# Reading an interface one substitution at a time: a minibinder for the plasmid stabilization protein

The target is the bacterial plasmid stabilization protein.

Target sequence: MRLAWQSQAKVEFVEALKYYRDQAGLDIARDFNQATMQAAQRLLDYPEMGAQTGHGARRFVLHDYPYTLVYRVMPETIIIVAVAHHSRRPGYWAGRR

Starting binder sequence: SELEEIKAILLENPDGLPLPEYVEVAEKLKEKFEEKGKEKLAEILEEAKKEIKKEVKEIEKKAKSPKDLEDRFYSAGSNLSGMLIFLIDEALN

Structure prediction before any mutation:
Amino acid sequence: MRLAWQSQAKVEFVEALKYYRDQAGLDIARDFNQATMQAAQRLLDYPEMGAQTGHGARRFVLHDYPYTLVYRVMPETIIIVAVAHHSRRPGYWAGRR
Amino acid sequence: SELEEIKAILLENPDGLPLPEYVEVAEKLKEKFEEKGKEKLAEILEEAKKEIKKEVKEIEKKAKSPKDLEDRFYSAGSNLSGMLIFLIDEALN
């Protein structure tokens, strides 16, 4: 089973890195990156760990950040479909594959 | 530009590149960052290149089959793409 990132999720992740770079500098942006990558690895190890959130997706809240990884479990792939800031409307990512 | 071309490749592929290919990507990015005078970013890429090489060796030791090896390489590579895209944007800024 593989871990993959949809392009729109990559854009959201890069936007989050820029936000933390602007707020607290490059070292904090790198900390956010590390936390996110560790969370993604946990989802690959435990695909059903995240709560079901509709549209065939699951969600996993990043512990120290106001972001949630939204992902789908496919037959051979866990695909991250969103890096969702908690202020976004629920389900805005639903049309992503 | 060559940086924009690399960024497009990293952004468009959900599976990304397999991890061993990122050694050459990191080296090319480092060279381009040095040409632009982005010394701090180039140092980050040199550190990343060393970590990638180490992870490639660890994955080769842990993999249980050719398919498991491929899956581990693509998963690790996929995780790198976002940070590399961010660093490219920092260098173009």

Every structure here, and every gain, loss or null result, is a computational estimate rather than a measurement.

## Helix 3, facing Arg30

Q: The binder's Glu47 forms a salt bridge with the target's Arg30. What happens with aspartate in place of Glu47, the same charge on a shorter side chain?

A: The substitution underperforms the parent sequence in silico, so the parent stays. Asp47 still forms the salt bridge with Arg30. Elsewhere, the backbones of the binder's Leu10, Leu11 and Asn13 lose hydrogen bonds to the target, while other polar contacts appear. The shorter reach may matter, but the contacts don't settle it.

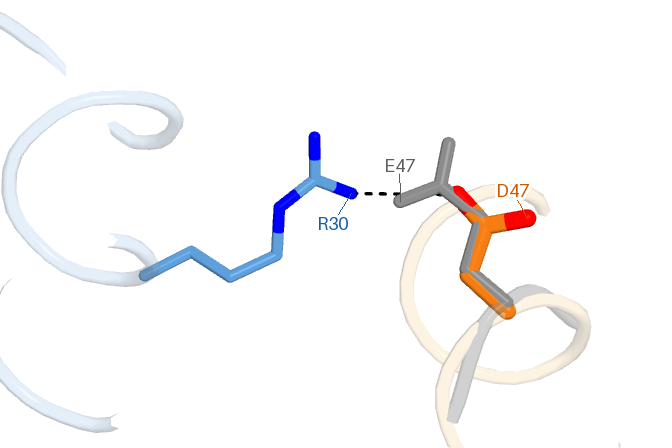
Aspartate in place of Glu47, with the old side chain in gray, the new one in orange and the target's Arg30 in blue; the old binder is laid onto the new pose. Each close-up shows one of several predicted models, with close polar atoms joined by dashes; the discussion ignores those that don't recur across predictions.

Q: Now four substitutions arrive together: lysine in place of Glu47, isoleucine in place of Ser81, proline in place of Gly82 and aspartate in place of Glu90. Glu47 bridges to the target's Arg30 and Glu90 to its Arg21, Ser81 hydrogen-bonds to Lys10, and Gly82 only grazes the surface. How does the set fare?

A: It is predicted to be damaging, and the parent sequence is kept. Lys47 has no steady target contact, as might be expected of a positive charge facing Arg30. Asp90 keeps its salt bridge, Ile81 packs against Lys10 and Pro82 against Phe13, yet the binder's Ile44 loses its packing on Leu26 and Arg30. The round cannot say which substitution costs most.

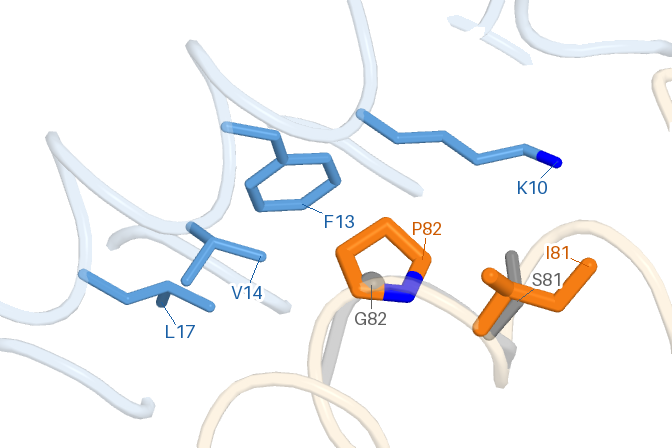
Proline in place of Gly82 and isoleucine in place of Ser81, near the target's Lys10, Phe13, Val14 and Leu17.

## The Arg2 corner and helix 1

Q: On helix 4, the binder's Asp71 packs on the target's Met1 and Arg2, forms a salt bridge with Arg2, and its side chain hydrogen-bonds to the backbone of Met1. Can valine in place of Asp71 do the job?

A: The modelled interaction gets much weaker, and the parent sequence stands. Val71 makes no steady contact with the target. The likely reason is simple: valine has neither the charge to pair with Arg2 nor a polar group for Met1's backbone.

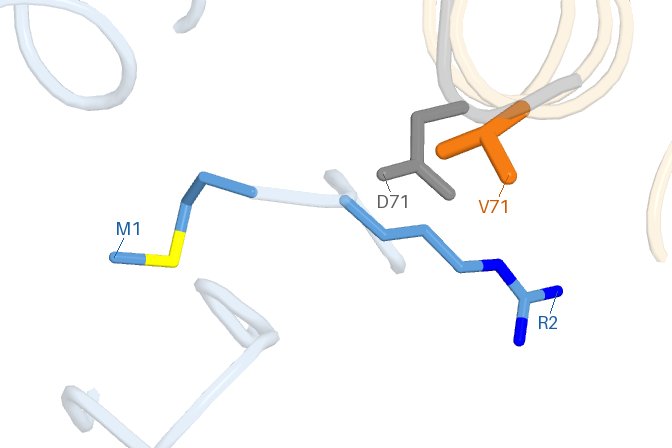
Valine in place of Asp71, with the target's Met1 and Arg2.

Q: Next come glutamine in place of Leu11, arginine in place of Glu12, methionine in place of Ile85 and leucine in place of Phe86. Leu11 packs on the target's Ser7 and Lys10, and its backbone hydrogen-bonds to Ser7. Glu12 makes only slight contact, Ile85 packs on Val14, and Phe86 covers Leu17, Lys18, Arg21 and Leu26. Does the parent sequence have a rival?

A: No: the foursome underperforms in silico, and none of it is carried forward. The binder settles in a shifted pose where Gln11, Arg12 and Met85 find no steady contact, and Leu86 no longer reaches Leu26. Lost hydrophobic packing probably contributes, though the blame cannot be divided among the four.

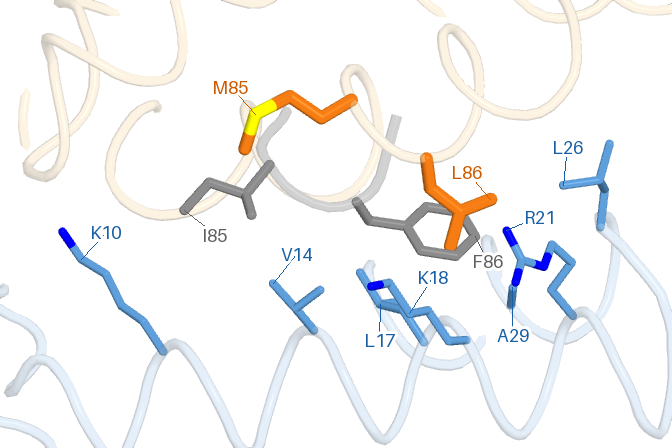
Leucine in place of Phe86 and methionine in place of Ile85, with the target's Lys10, Val14, Leu17, Lys18, Arg21, Leu26 and Ala29.

Q: The binder's Leu10 touches the target through its backbone, which hydrogen-bonds to Lys10. Would tryptophan in place of Leu10 add something useful?

A: It is predicted to be strongly damaging, and the parent sequence remains. Trp10 keeps the backbone hydrogen bond and even packs on Lys10. Meanwhile Leu11's backbone loses its bond to Ser7, and Asp71 loses both its contacts with Met1. Perhaps the large ring system is hard to fit without disturbing its neighbors.

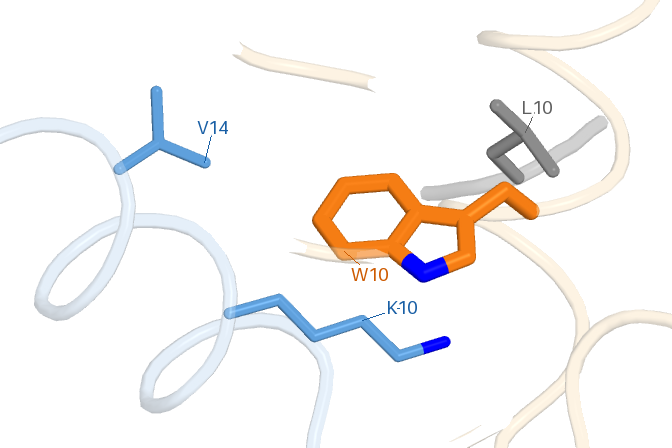
Tryptophan in place of Leu10, with the target's Lys10 and Val14.

Q: Four more are tried at once: serine in place of Glu12, leucine in place of Glu70, glutamine in place of Asp71 and tryptophan in place of Asp89. Glu70 and Asp71 both form salt bridges with the target's Arg2, Asp89 forms one with Lys18, and Glu12 hardly touches Ser7. What becomes of the interface?

A: The set underperforms the parent sequence by a wide margin and is dropped. The model gives no binding pose that can be trusted, so no new contacts can be described. Three acidic side chains are removed from a surface rich in positive charge, which plausibly hurts, but the individual shares are unknown.

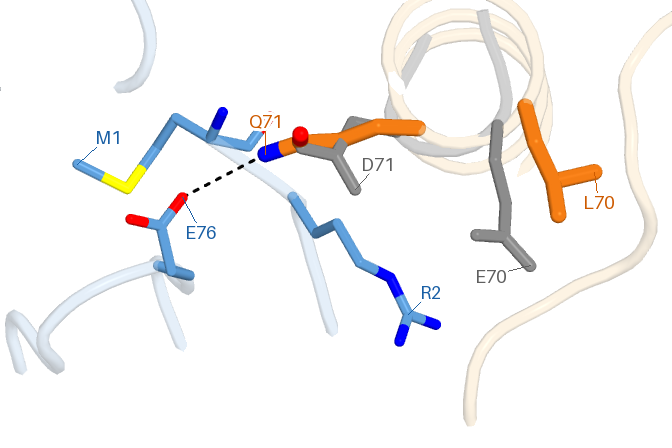
Glutamine in place of Asp71 and leucine in place of Glu70, with the target's Met1, Arg2 and Glu76.

## Helix 3 and the loop after helix 1

Q: The binder's Ile44 packs on the target's Leu26 and Arg30. Is leucine in place of Ile44, equal in size but branched differently, an even trade?

A: Not according to the prediction: the modelled interaction gets weaker, and isoleucine is retained. Leu44 packs on the same two residues, so its own contacts don't explain the drop. The other changes are small, with Met83 gaining Leu17 and Asp71 losing its packing on Met1. Side-chain shape may be the issue.

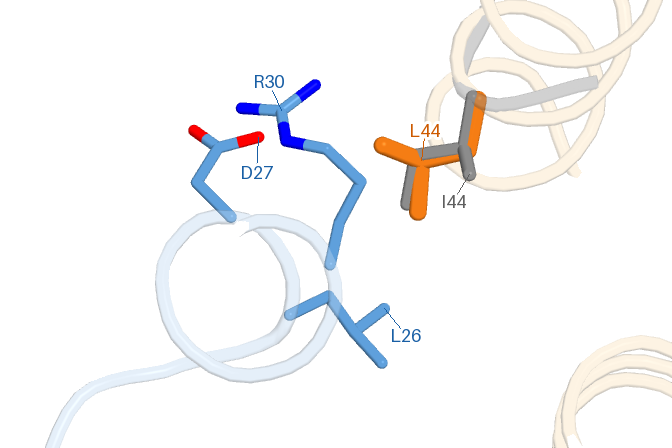
Leucine in place of Ile44, with the target's Leu26, Asp27 and Arg30; the old binder is laid onto the new pose.

Q: In the loop after helix 1, the binder's Asp15 comes near the target's Arg2 and Ala4 without a firm hold on either. What does glutamate in place of Asp15 do?

A: It outperforms the parent sequence in silico, and Glu15 is carried forward into a new parent. The new side chain forms a salt bridge with Arg2. The charge is unchanged, so the extra length probably lets it reach.

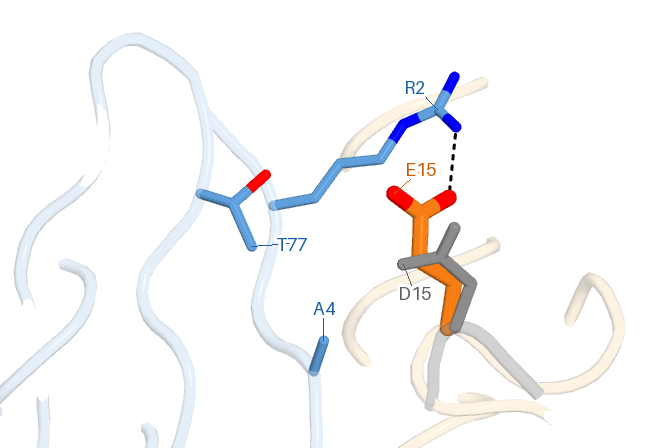
Glutamate in place of Asp15, with the target's Arg2, Ala4 and Thr77.

## Helix 4 and the loop beside it

Q: At the start of helix 4, the binder's Lys67 forms a salt bridge with the target's Glu76. How does leucine in place of Lys67 compare?

A: It is predicted to be severely damaging, and the parent sequence with Glu15 continues. Leu67 has no steady contact, and packing by Ile44 on Arg30, Glu70 on Arg2 and Asp71 on Met1 is lost too. An uncharged side chain cannot replace the ion pair with Glu76, which is a reasonable explanation.

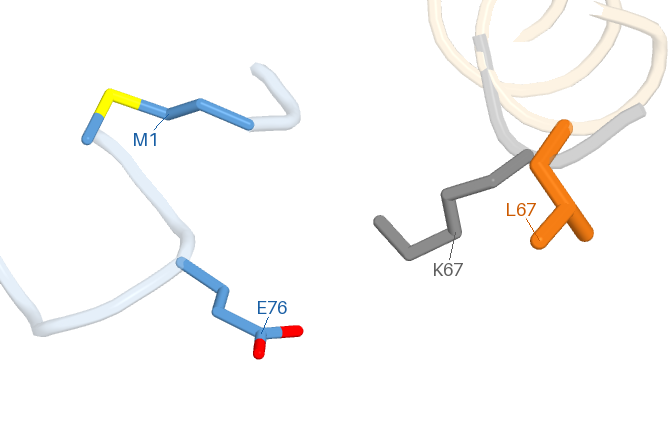
Leucine in place of Lys67, with the target's Met1 and Glu76.

Q: The binder's small Ser81 sits close to the target's Lys10 with little real contact. Does tyrosine in place of Ser81 make better use of the spot?

A: Far from it: the modelled interaction gets much weaker, and serine stays in the parent sequence. Tyr81 does pack on Trp5, Lys10 and Phe13. But Leu11 loses its contacts with Ser7, and Glu47 its salt bridge with Arg30. The added bulk may be gaining local contact at the expense of the wider fit.

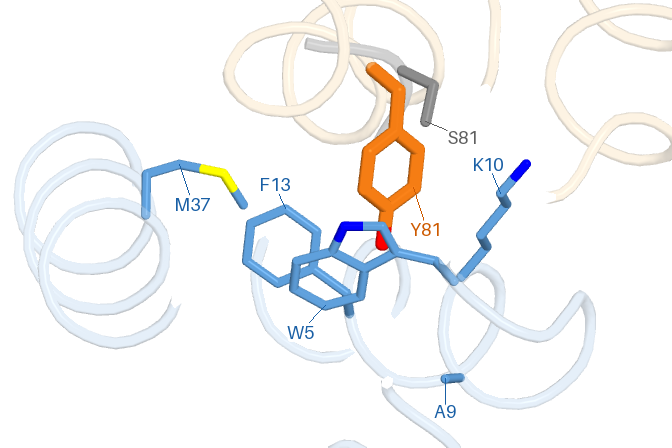
Tyrosine in place of Ser81, with the target's Trp5, Ala9, Lys10, Phe13 and Met37.

Q: Back in the loop, Glu15 bridges to the target's Arg2. Glutamine in place of Glu15 keeps the length and drops the charge. Which matters?

A: The substitution underperforms in silico by a large margin, so Glu15 is kept. Gln15 makes only slight contact with Ala4, Trp5 and Lys10, and the salt bridge is gone. Length without negative charge seems not to be enough beside Arg2.

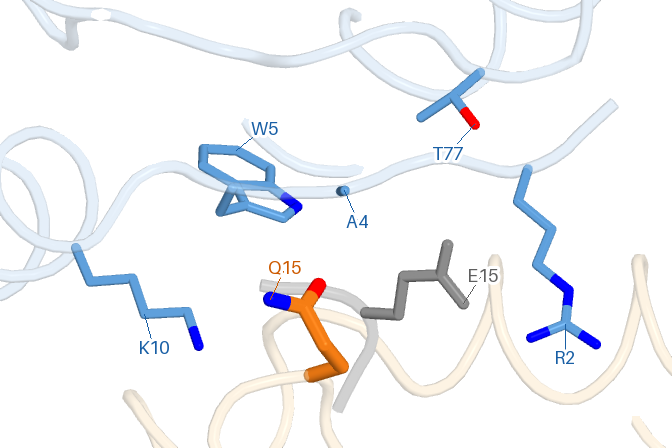
Glutamine in place of Glu15, with the target's Arg2, Ala4, Trp5, Lys10 and Thr77.

## The hydrophobic face of helix 4

Q: Four substitutions come together: lysine in place of Ala8, tryptophan in place of Tyr74, phenylalanine in place of Met83 and isoleucine in place of Ala91. Tyr74 packs on the target's Arg2 and Met83 on Arg30 and Asn33, while Ala8 and Ala91 touch nothing steadily. Where does this leave the design?

A: The set is predicted to be advantageous, and all four join the parent sequence. Phe83 keeps its contacts and adds Leu17, Trp74 still packs on Arg2, and Lys8 and Ile91 remain without steady contact. Phenylalanine's larger hydrophobic surface may help, but the gain belongs to the group.

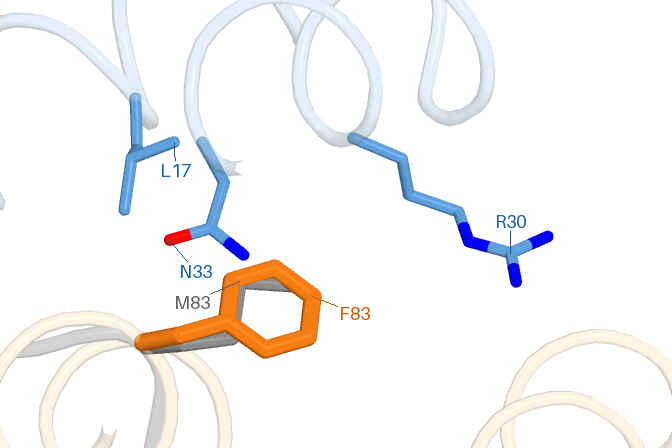
Phenylalanine in place of Met83, with the target's Leu17, Arg30 and Asn33.

Q: What follows from isoleucine in place of Lys40, lysine in place of Glu47, aspartate in place of Asn79 and glutamate in place of Ile85? Lys40 bridges to the target's Asp27 and Glu47 to Arg30. Asn79 packs on Leu3 and Met37, and hydrogen-bonds to Trp5 and Met37's backbone, while Ile85 packs on Lys10 and Val14.

A: The combination is predicted to be highly damaging, and the parent sequence is unchanged. No reliable pose emerges, so the new contacts are unknown. Two charge pairs lose their binder partner and a charge replaces a hydrophobic side chain, any of which could contribute.

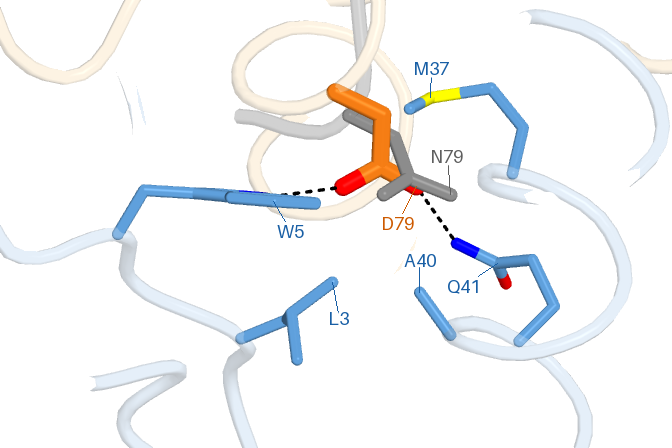
Aspartate in place of Asn79, with the target's Leu3, Trp5, Met37, Ala40 and Gln41.

Q: Consider alanine in place of Glu15, tyrosine in place of Glu47, glycine in place of Ser78 and methionine in place of Phe83. Glu15 and Glu47 form salt bridges with the target's Arg2 and Arg30, Ser78's side chain hydrogen-bonds to Leu3's backbone, and Phe83 packs on Leu17, Arg30 and Asn33. Can the interface absorb all this?

A: It cannot, by the prediction; the four underperform heavily and the parent sequence holds. Ala15 and Gly78 make only slight contact, Tyr47 none that is steady, and Met83 lets go of Arg30. Losing two acids opposite arginines is a likely factor, not an isolated one.

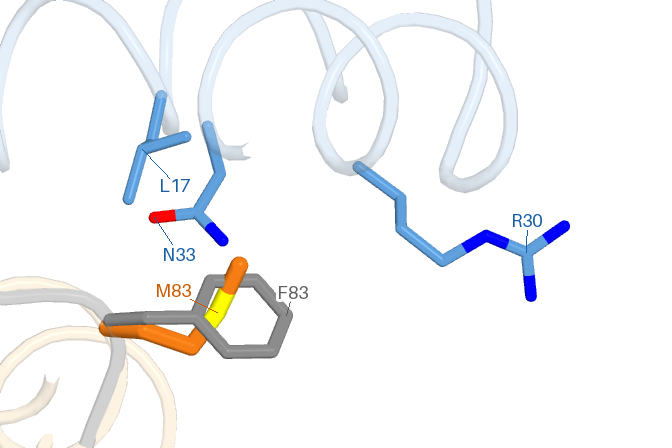
Methionine in place of Phe83, with the target's Leu17, Arg30 and Asn33.

## The end of helix 4 and the tail

Q: At the binder's C-terminus, Asn93 lies near the target's Lys18 but scarcely makes contact. Is glutamine in place of Asn93 noticed at all?

A: Hardly: it is predicted to be tolerated, with no clear difference, and Asn93 stays. Gln93 has no steady target contact. Both side chains are polar and uncharged, and little was at stake here.

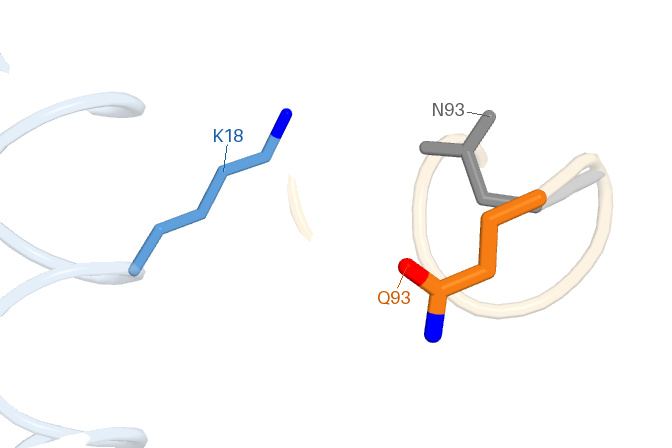
Glutamine in place of Asn93, with the target's Lys18.

Q: The binder's Phe86 packs on the target's Val14, Leu17, Lys18, Arg21 and Leu26. With leucine in place of Phe86 as the only substitution, what changes?

A: The modelled interaction gets much weaker, and the parent sequence keeps Phe86. The pose shifts; Leu86 holds four of the five contacts but loses Val14, and the backbones of Leu10 and Asn13 lose their hydrogen bonds to Lys10. Leucine's smaller hydrophobic surface probably fills this site less well.

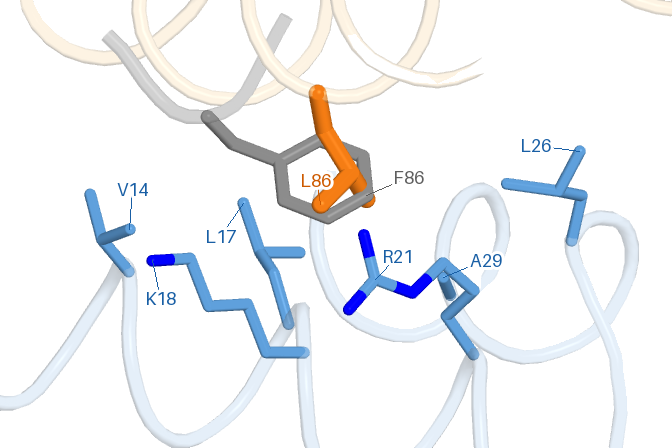
Leucine in place of Phe86, with the target's Val14, Leu17, Lys18, Arg21, Leu26 and Ala29.

## The resulting complex

The overall best is therefore the parent sequence carrying Lys8, Glu15, Trp74, Phe83 and Ile91, and it is predicted to outperform the starting design by a wide margin.

Final binder sequence: SELEEIKKILLENPEGLPLPEYVEVAEKLKEKFEEKGKEKLAEILEEAKKEIKKEVKEIEKKAKSPKDLEDRFWSAGSNLSGFLIFLIDEILN

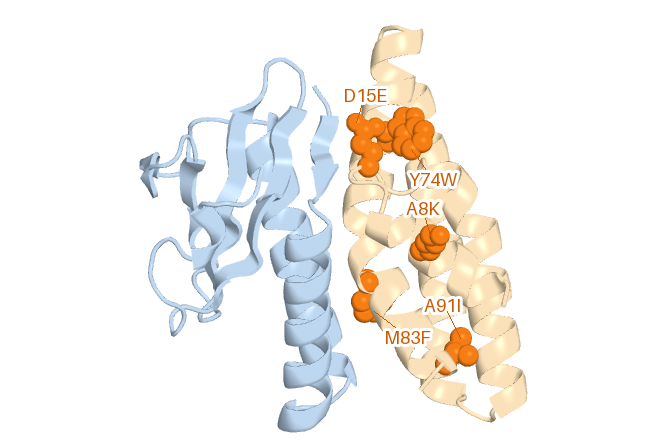
The whole final complex, with the target in pale blue, the binder in pale orange and the side chains that differ from the start as orange spheres.

## What this target wants from a binder

The predictions favor negative charge opposite the target's Arg2. Position 71 wants its aspartate, and position 15 wants glutamate, which does better than either the shorter acid or the uncharged glutamine. Glu70 bridges to Arg2 as well, but was only replaced in company. Facing Arg30, Glu47 is preferred even to aspartate. Lys67 supplies the opposite charge for Glu76.

Between these charges, the predictions favor a well-fitted hydrophobic patch: Phe86 over leucine, and Ile44 over leucine despite matching contacts. Phe83 looks promising, and Ile85 worth keeping, though both were tested only within groups.

What to avoid is removing a charge that has a partner, or adding bulk where the fit is close, as with tryptophan at 10 or tyrosine at 81. Both of those gain packing and still lose badly, so a new contact is worth having only if the rest of the interface survives it. Position 93, at the edge, appears free to vary between asparagine and glutamine.